# Mutating a minibinder against AP complex subunit sigma

The target is AP complex subunit sigma from Pentapetalae.

Target sequence: MIHFVLLISRQGKVRLTKWYSPYSQKERTKVIRELSGLILTRGPKLCNFVEWRGLRVVYKRYASLYFCMCIDEDDNELEILEIIHHYVEVLDRYFGSVCELDLIYNFHKVCTVSLRAHGVL

Starting binder sequence: GKVTRKEVFLALLDVLIEILNSPKYRRVLRKIRAYRKKIKSLPDDAELSIAGFVKFLKKVAKEIEKIQ

All structures and changes in binding described here were predicted by computation, and none was measured.

## Design 1: Phe53 to Met, Leu57 to Asn, Gln68 to Arg

This design was a poorer predicted binder than the starting sequence, which remained the current lead. In the binder's third helix, Phe53 and Leu57 had both rested against the target's Tyr87, and neither replacement reached it. Arg68, at the binder's tip, traded target Val98 for Ser97. Losing nonpolar cover over Tyr87 may have been the cost.

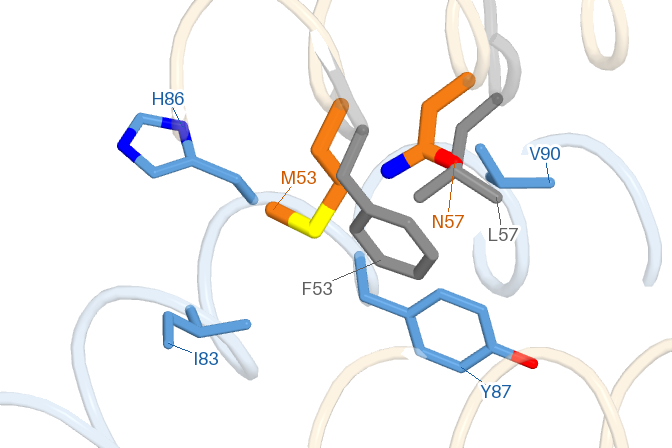
Binder Leu57 to Asn and Phe53 to Met near target Ile83, His86, Tyr87 and Val90, with old side chains gray, new ones orange and target residues blue. These views use one predicted model apiece and draw its polar contacts as dashes; the text goes by what most predictions agree on, which may be fewer bonds.

## Design 2: Glu7 to Ala, Ala11 to Gly, Ile19 to Pro

Predicted binding fell sharply. Gly11 exchanged a nonpolar contact with target Tyr20 for a backbone hydrogen bond, Pro19 moved from target Leu103 to Ile104 and Tyr105, and the binder shifted. All three mutations lay in its first helix, which flexible glycine and helix-breaking proline could have destabilized.

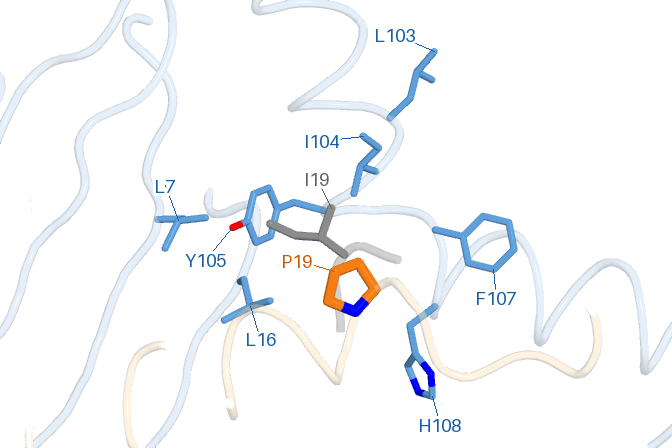
Binder Ile19 to Pro near target Leu103, Ile104 and Tyr105.

## Design 3: Val15 to Arg

The mutation was predicted to diminish binding. Val15, in the first helix, had nestled against the target's Val5, Leu16 and Phe67. The binder now docked differently, with Arg15 beside target Tyr105, Lys109 and Val110 and hydrogen-bonded to Asn106. The original nonpolar site probably could not house a long, charged side chain.

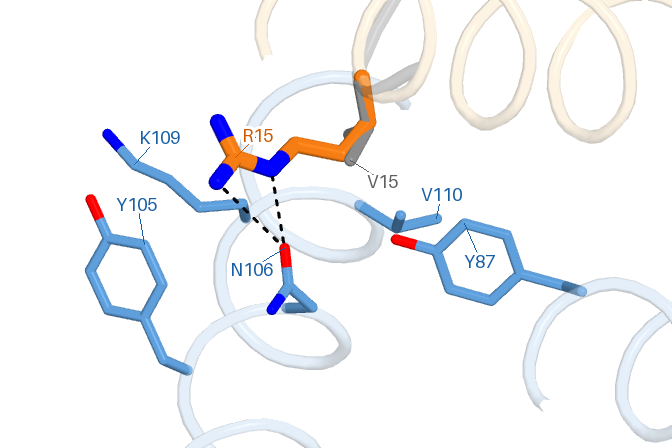
Binder Val15 to Arg near target Tyr105, Asn106, Lys109 and Val110, with the old binder laid onto the new pose.

## Design 4: Pro23 to Thr

The result was a better predicted binder, and it became the current lead. Neither proline nor threonine at this loop position kept a lasting contact with the target, so the contacts did not explain the gain.

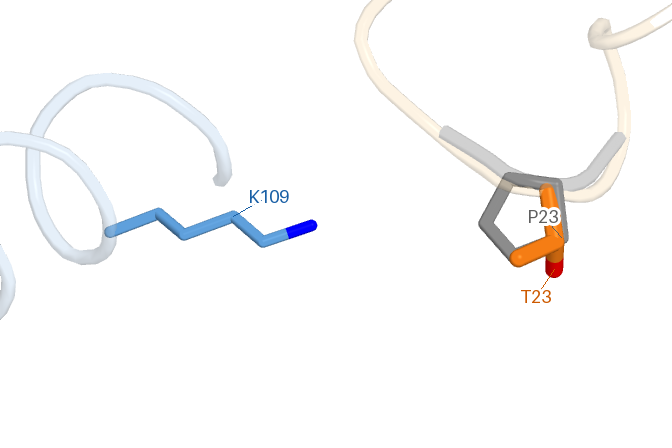
Binder Pro23 to Thr, with target Lys109.

## Design 5: Val3 to Tyr, Phe53 to Ala, Lys58 to Val

Together these were predicted to diminish binding greatly. Val3, in the binder's opening loop, had fitted among target residues including Met1, Ile2 and Ile80, its backbone hydrogen-bonded to Asp75. Tyr3 held none of them. Ala53 gave up target Ile83 and Tyr87, while position 58 switched from Val90 to Tyr94. Either of the lost nonpolar anchors could have been responsible.

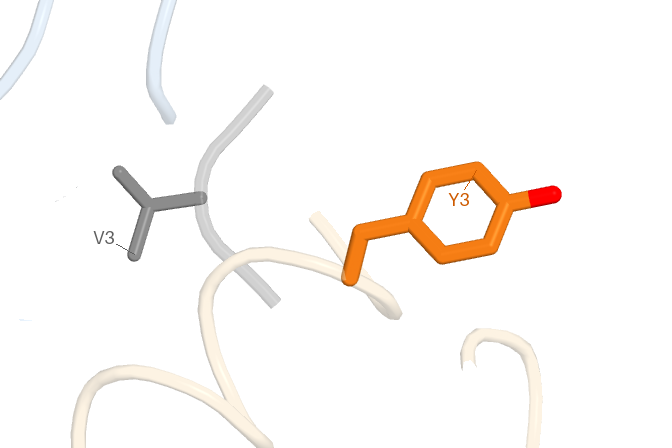
Binder Val3 to Tyr, with the old binder laid onto the new pose and no target residue close enough to draw.

## Design 6: Ala11 to Val

Predicted binding was essentially unchanged, and the current lead stayed. The larger valine, in the first helix, kept target Tyr20 and also reached Ile2, but the binder's Asp14 lost its hydrogen bond to Tyr20. The two effects may have cancelled.

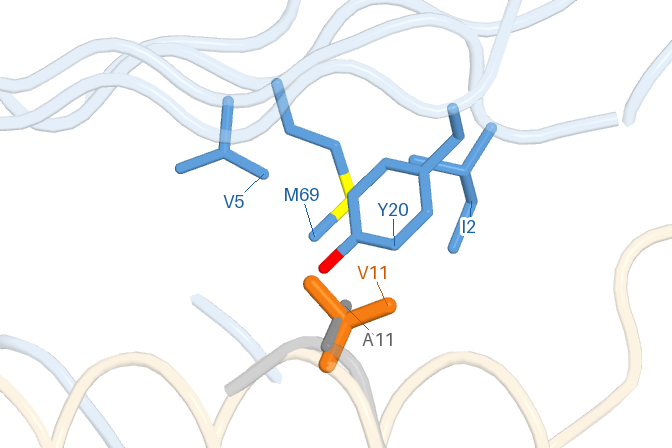
Binder Ala11 to Val near target Ile2, Val5, Tyr20 and Met69.

## Design 7: Arg5 to Met, Leu12 to Val, Glu18 to Arg

This was a far poorer predicted binder. Along the first helix, Arg5 lost its salt bridge to target Glu79 and Glu18 lost its own to target Lys18, with Arg18 bonding to the backbone of Thr17 instead. The shorter Val12 still met target Tyr87 but no longer Phe67 or Met69, and the binder moved. Lost charge pairing and looser packing were both plausible causes.

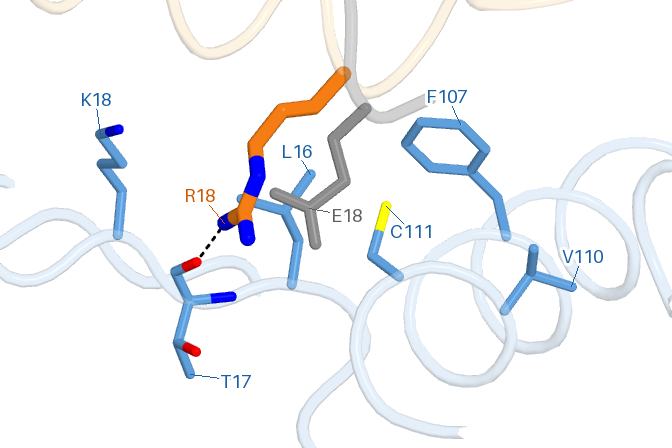
Binder Glu18 to Arg near target Leu16, Thr17 and Lys18.

## Design 8: Ala11 to Val, Leu16 to Phe, Lys58 to Thr

The combination was predicted to boost binding and became the current lead, with Thr23 retained. Phe16, in the first helix, kept the leucine's contact with target Phe95 and its backbone hydrogen bond to Tyr87, and added Leu91. An aromatic ring suits such nonpolar surroundings. In the third helix, Thr58 met target Tyr94 in place of Val90, and the binder's Lys62 joined it there.

Val11 again reached target Ile2, but it had made no difference alone. The gain therefore probably came from Phe16, Thr58 or the mutations acting together.

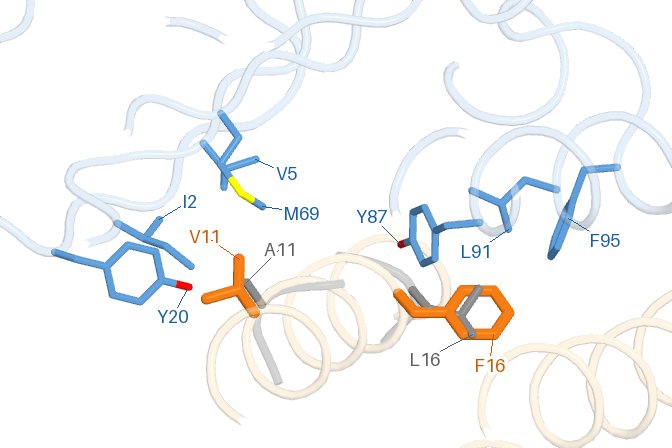
Binder Leu16 to Phe and Ala11 to Val near target Ile2, Tyr20, Tyr87, Leu91 and Phe95.

## Design 9: Glu18 to Asp

Predicted binding held level, so the mutation was not kept. Though shorter, aspartate preserved the salt bridge to target Lys18 and the contact with target Leu16. Either acidic side chain appeared to serve.

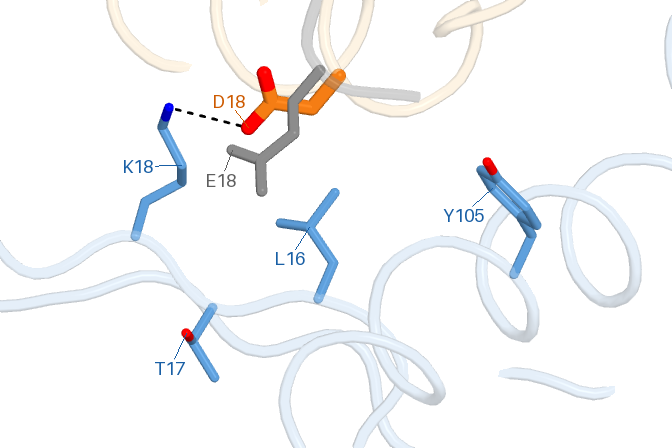
Binder Glu18 to Asp near target Leu16, Thr17 and Lys18.

## Design 10: Val8 to Leu, Asp14 to Asn, Leu57 to Ala

A much poorer predicted binder resulted. Leu8, in the first helix, added target Met69 and Ile80 to its contact with Ile83, while Asn14 lost what had been only a faint touch. Ala57 let go of target Tyr87 and scarcely reached Val90. A gap at position 57 was a likely cause, although crowding by Leu8 could not be excluded.

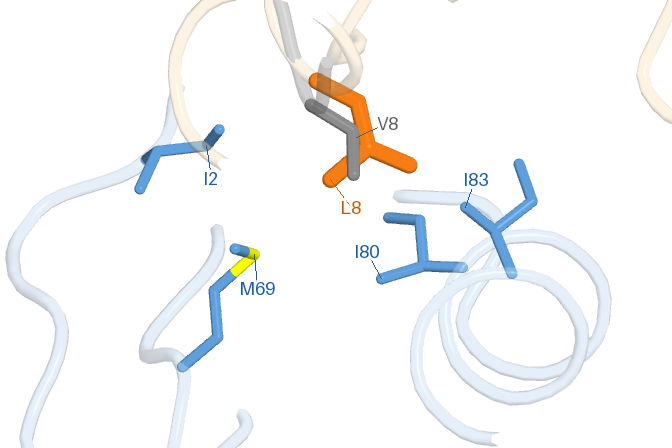
Binder Val8 to Leu near target Ile2, Met69, Ile80 and Ile83.

## Design 11: Ile19 to Leu

This design was neither a better nor a poorer predicted binder. In the current lead, Ile19 only grazed the target, whereas leucine settled against target Leu16 and Leu103. The closer nonpolar fit brought no evident benefit and was not carried forward.

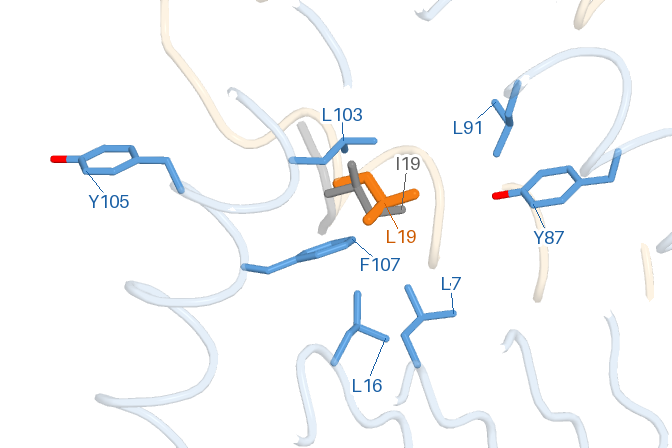
Binder Ile19 to Leu near target Leu7, Leu16, Leu103 and Tyr105.

## Design 12: Lys2 to Arg

The swap left predicted binding about where it was. Lys2, in the opening loop, had made a backbone hydrogen bond to target Asp75, while Arg2 only brushed Asp74 and Asp75. Both offered a positive charge near this acidic loop, which may explain the tolerance.

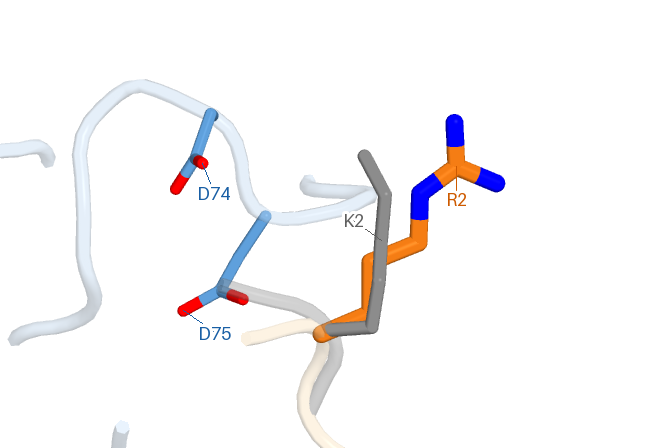
Binder Lys2 to Arg near target Asp74 and Asp75.

## Design 13: Ala61 to Ile

This mutation was predicted to diminish binding. Ala61, in the third helix, had lain against target Tyr94, and isoleucine reached Val90 and Leu91 as well. However, the binder's Phe16 and Leu20 lost target Phe95, and its Phe53 lost Ile83. The branched side chain may have wedged the surfaces apart, so that a local gain disturbed the wider fit.

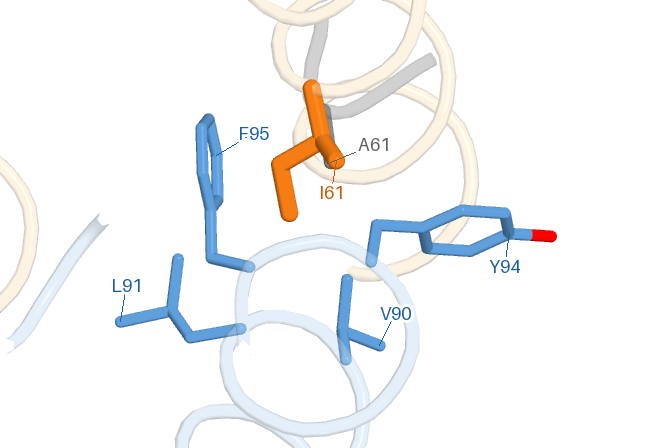
Binder Ala61 to Ile near target Val90, Leu91, Tyr94 and Phe95.

## Design 14: Thr23 to Pro

Restoring proline made no clear difference to predicted binding, and Thr23 stayed. Neither loop residue engaged the target consistently. The earlier advantage of threonine may have depended on the surrounding sequence, or been less robust than it first appeared.

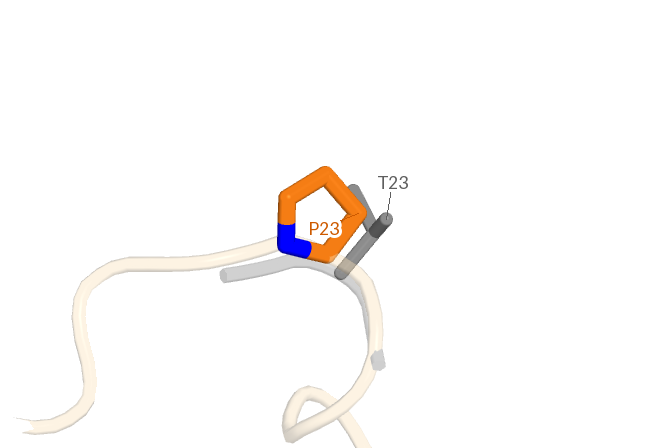
Binder Thr23 to Pro, with no target residue close enough to draw.

## Design 15: Gln68 to Asn

As a predicted binder, this was on a par with the current lead. Gln68 had skimmed target Tyr94, Phe95 and Ile104, and the shorter amide leaned on Val98. The binder's last residue seemed to have little riding on either arrangement.

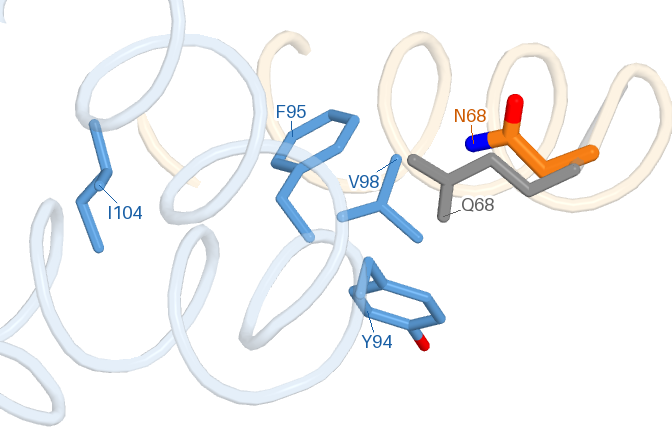
Binder Gln68 to Asn near target Tyr94, Phe95, Val98 and Ile104.

## Design 16: Lys2 to Arg, Glu18 to Gln, Leu57 to Glu

These mutations gave a poorer predicted binder. Arg2, harmless alone, kept the backbone hydrogen bond to target Asp75. Neutral Gln18 still touched target Leu16 but forfeited the salt bridge to Lys18. Glu57 stayed against target Tyr87 and Val90, bringing a charge to a largely nonpolar patch. Either of these last two changes could have accounted for the decline.

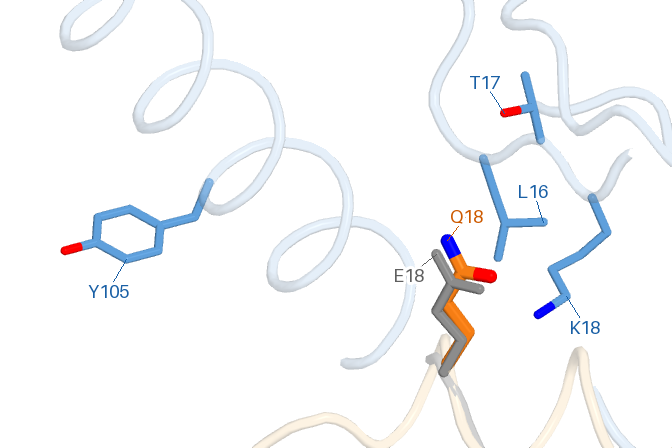
Binder Glu18 to Gln near target Leu16, Thr17 and Lys18.

## Design 17: Val54 to Gln

Glutamine here was predicted to diminish binding. Like valine, it lay against target His86 from the third helix, and it added a hydrogen bond to that residue. The bond may not have repaid the cost of stripping water from a flexible polar side chain and fixing it in place.

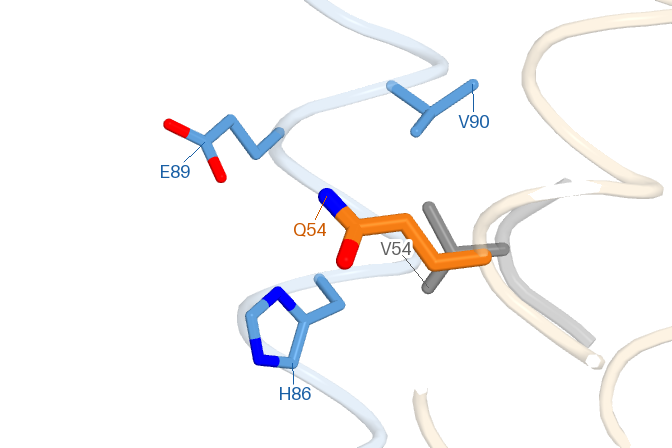
Binder Val54 to Gln near target His86, Glu89 and Val90.

## Design 18: Arg5 to Lys, Leu57 to Phe, Ile64 to Val

Predicted binding hardly moved, and the current lead was kept. Lys5 maintained the salt bridge to target Glu79, Phe57 held Tyr87 and Val90 while adding Leu91, and Val64 still met Phe95. Each mutation preserved the charge or nonpolar character of its position, which probably explained why the set was tolerated.

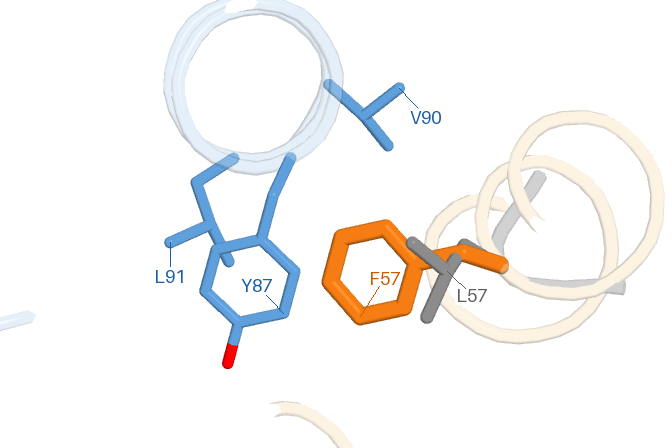
Binder Leu57 to Phe near target Tyr87, Val90 and Leu91.

## Design 19: Glu7 to Asn

There was no appreciable change in predicted binding. Both side chains, in the first helix, made only glancing contact with target Ile2, so the negative charge appeared dispensable.

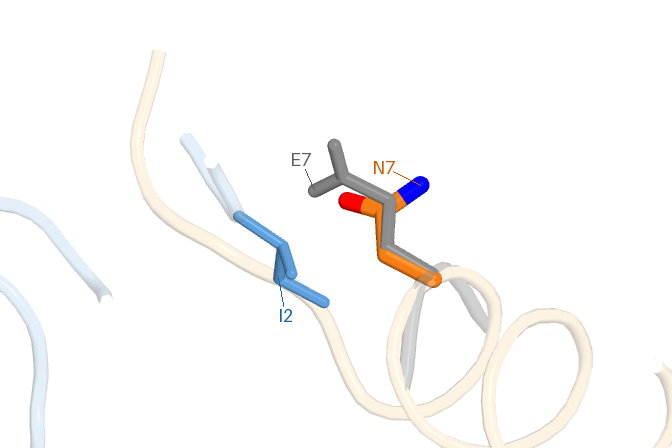
Binder Glu7 to Asn near target Ile2.

## The final binder

Design 8 was the best overall and a better predicted binder than the start, with a confidently modelled interface. It carried Ala11 to Val, Leu16 to Phe, Pro23 to Thr and Lys58 to Thr.

Final sequence: GKVTRKEVFLVLLDVFIEILNSTKYRRVLRKIRAYRKKIKSLPDDAELSIAGFVKFLTKVAKEIEKIQ

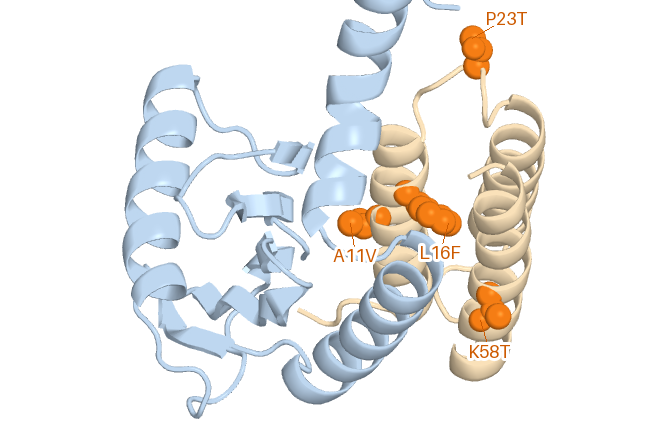
The whole final complex, with the target pale blue, the binder pale orange and side chains that differ from the start shown as orange spheres.

## What this target wants from a binder

The predictions favored a nonpolar face formed by the binder's first and third helices. Binder Leu12 and Val15 covered the target's strands, while Phe16, Phe53 and a large nonpolar residue at 57, leucine or phenylalanine, lay along the target helix from Ile83 to Phe95. Binder Val3 anchored one end near target Met1 and Ile2, and Thr58 met Tyr94 toward the other. Salt bridges were best preserved, with a positive residue at binder position 5 for target Glu79 and an acidic one at 18 for target Lys18. Most of these preferences were inferred from mutations made in groups.

Single mutations argued more directly for keeping binder Ala61 small and Val15 and Val54 compact and nonpolar. Grouped ones also cautioned against glycine or proline in the first helix and against small or polar residues at 57. An added contact or hydrogen bond did not by itself improve predicted binding, and the favored design was one whose new contacts left the surrounding fit largely intact.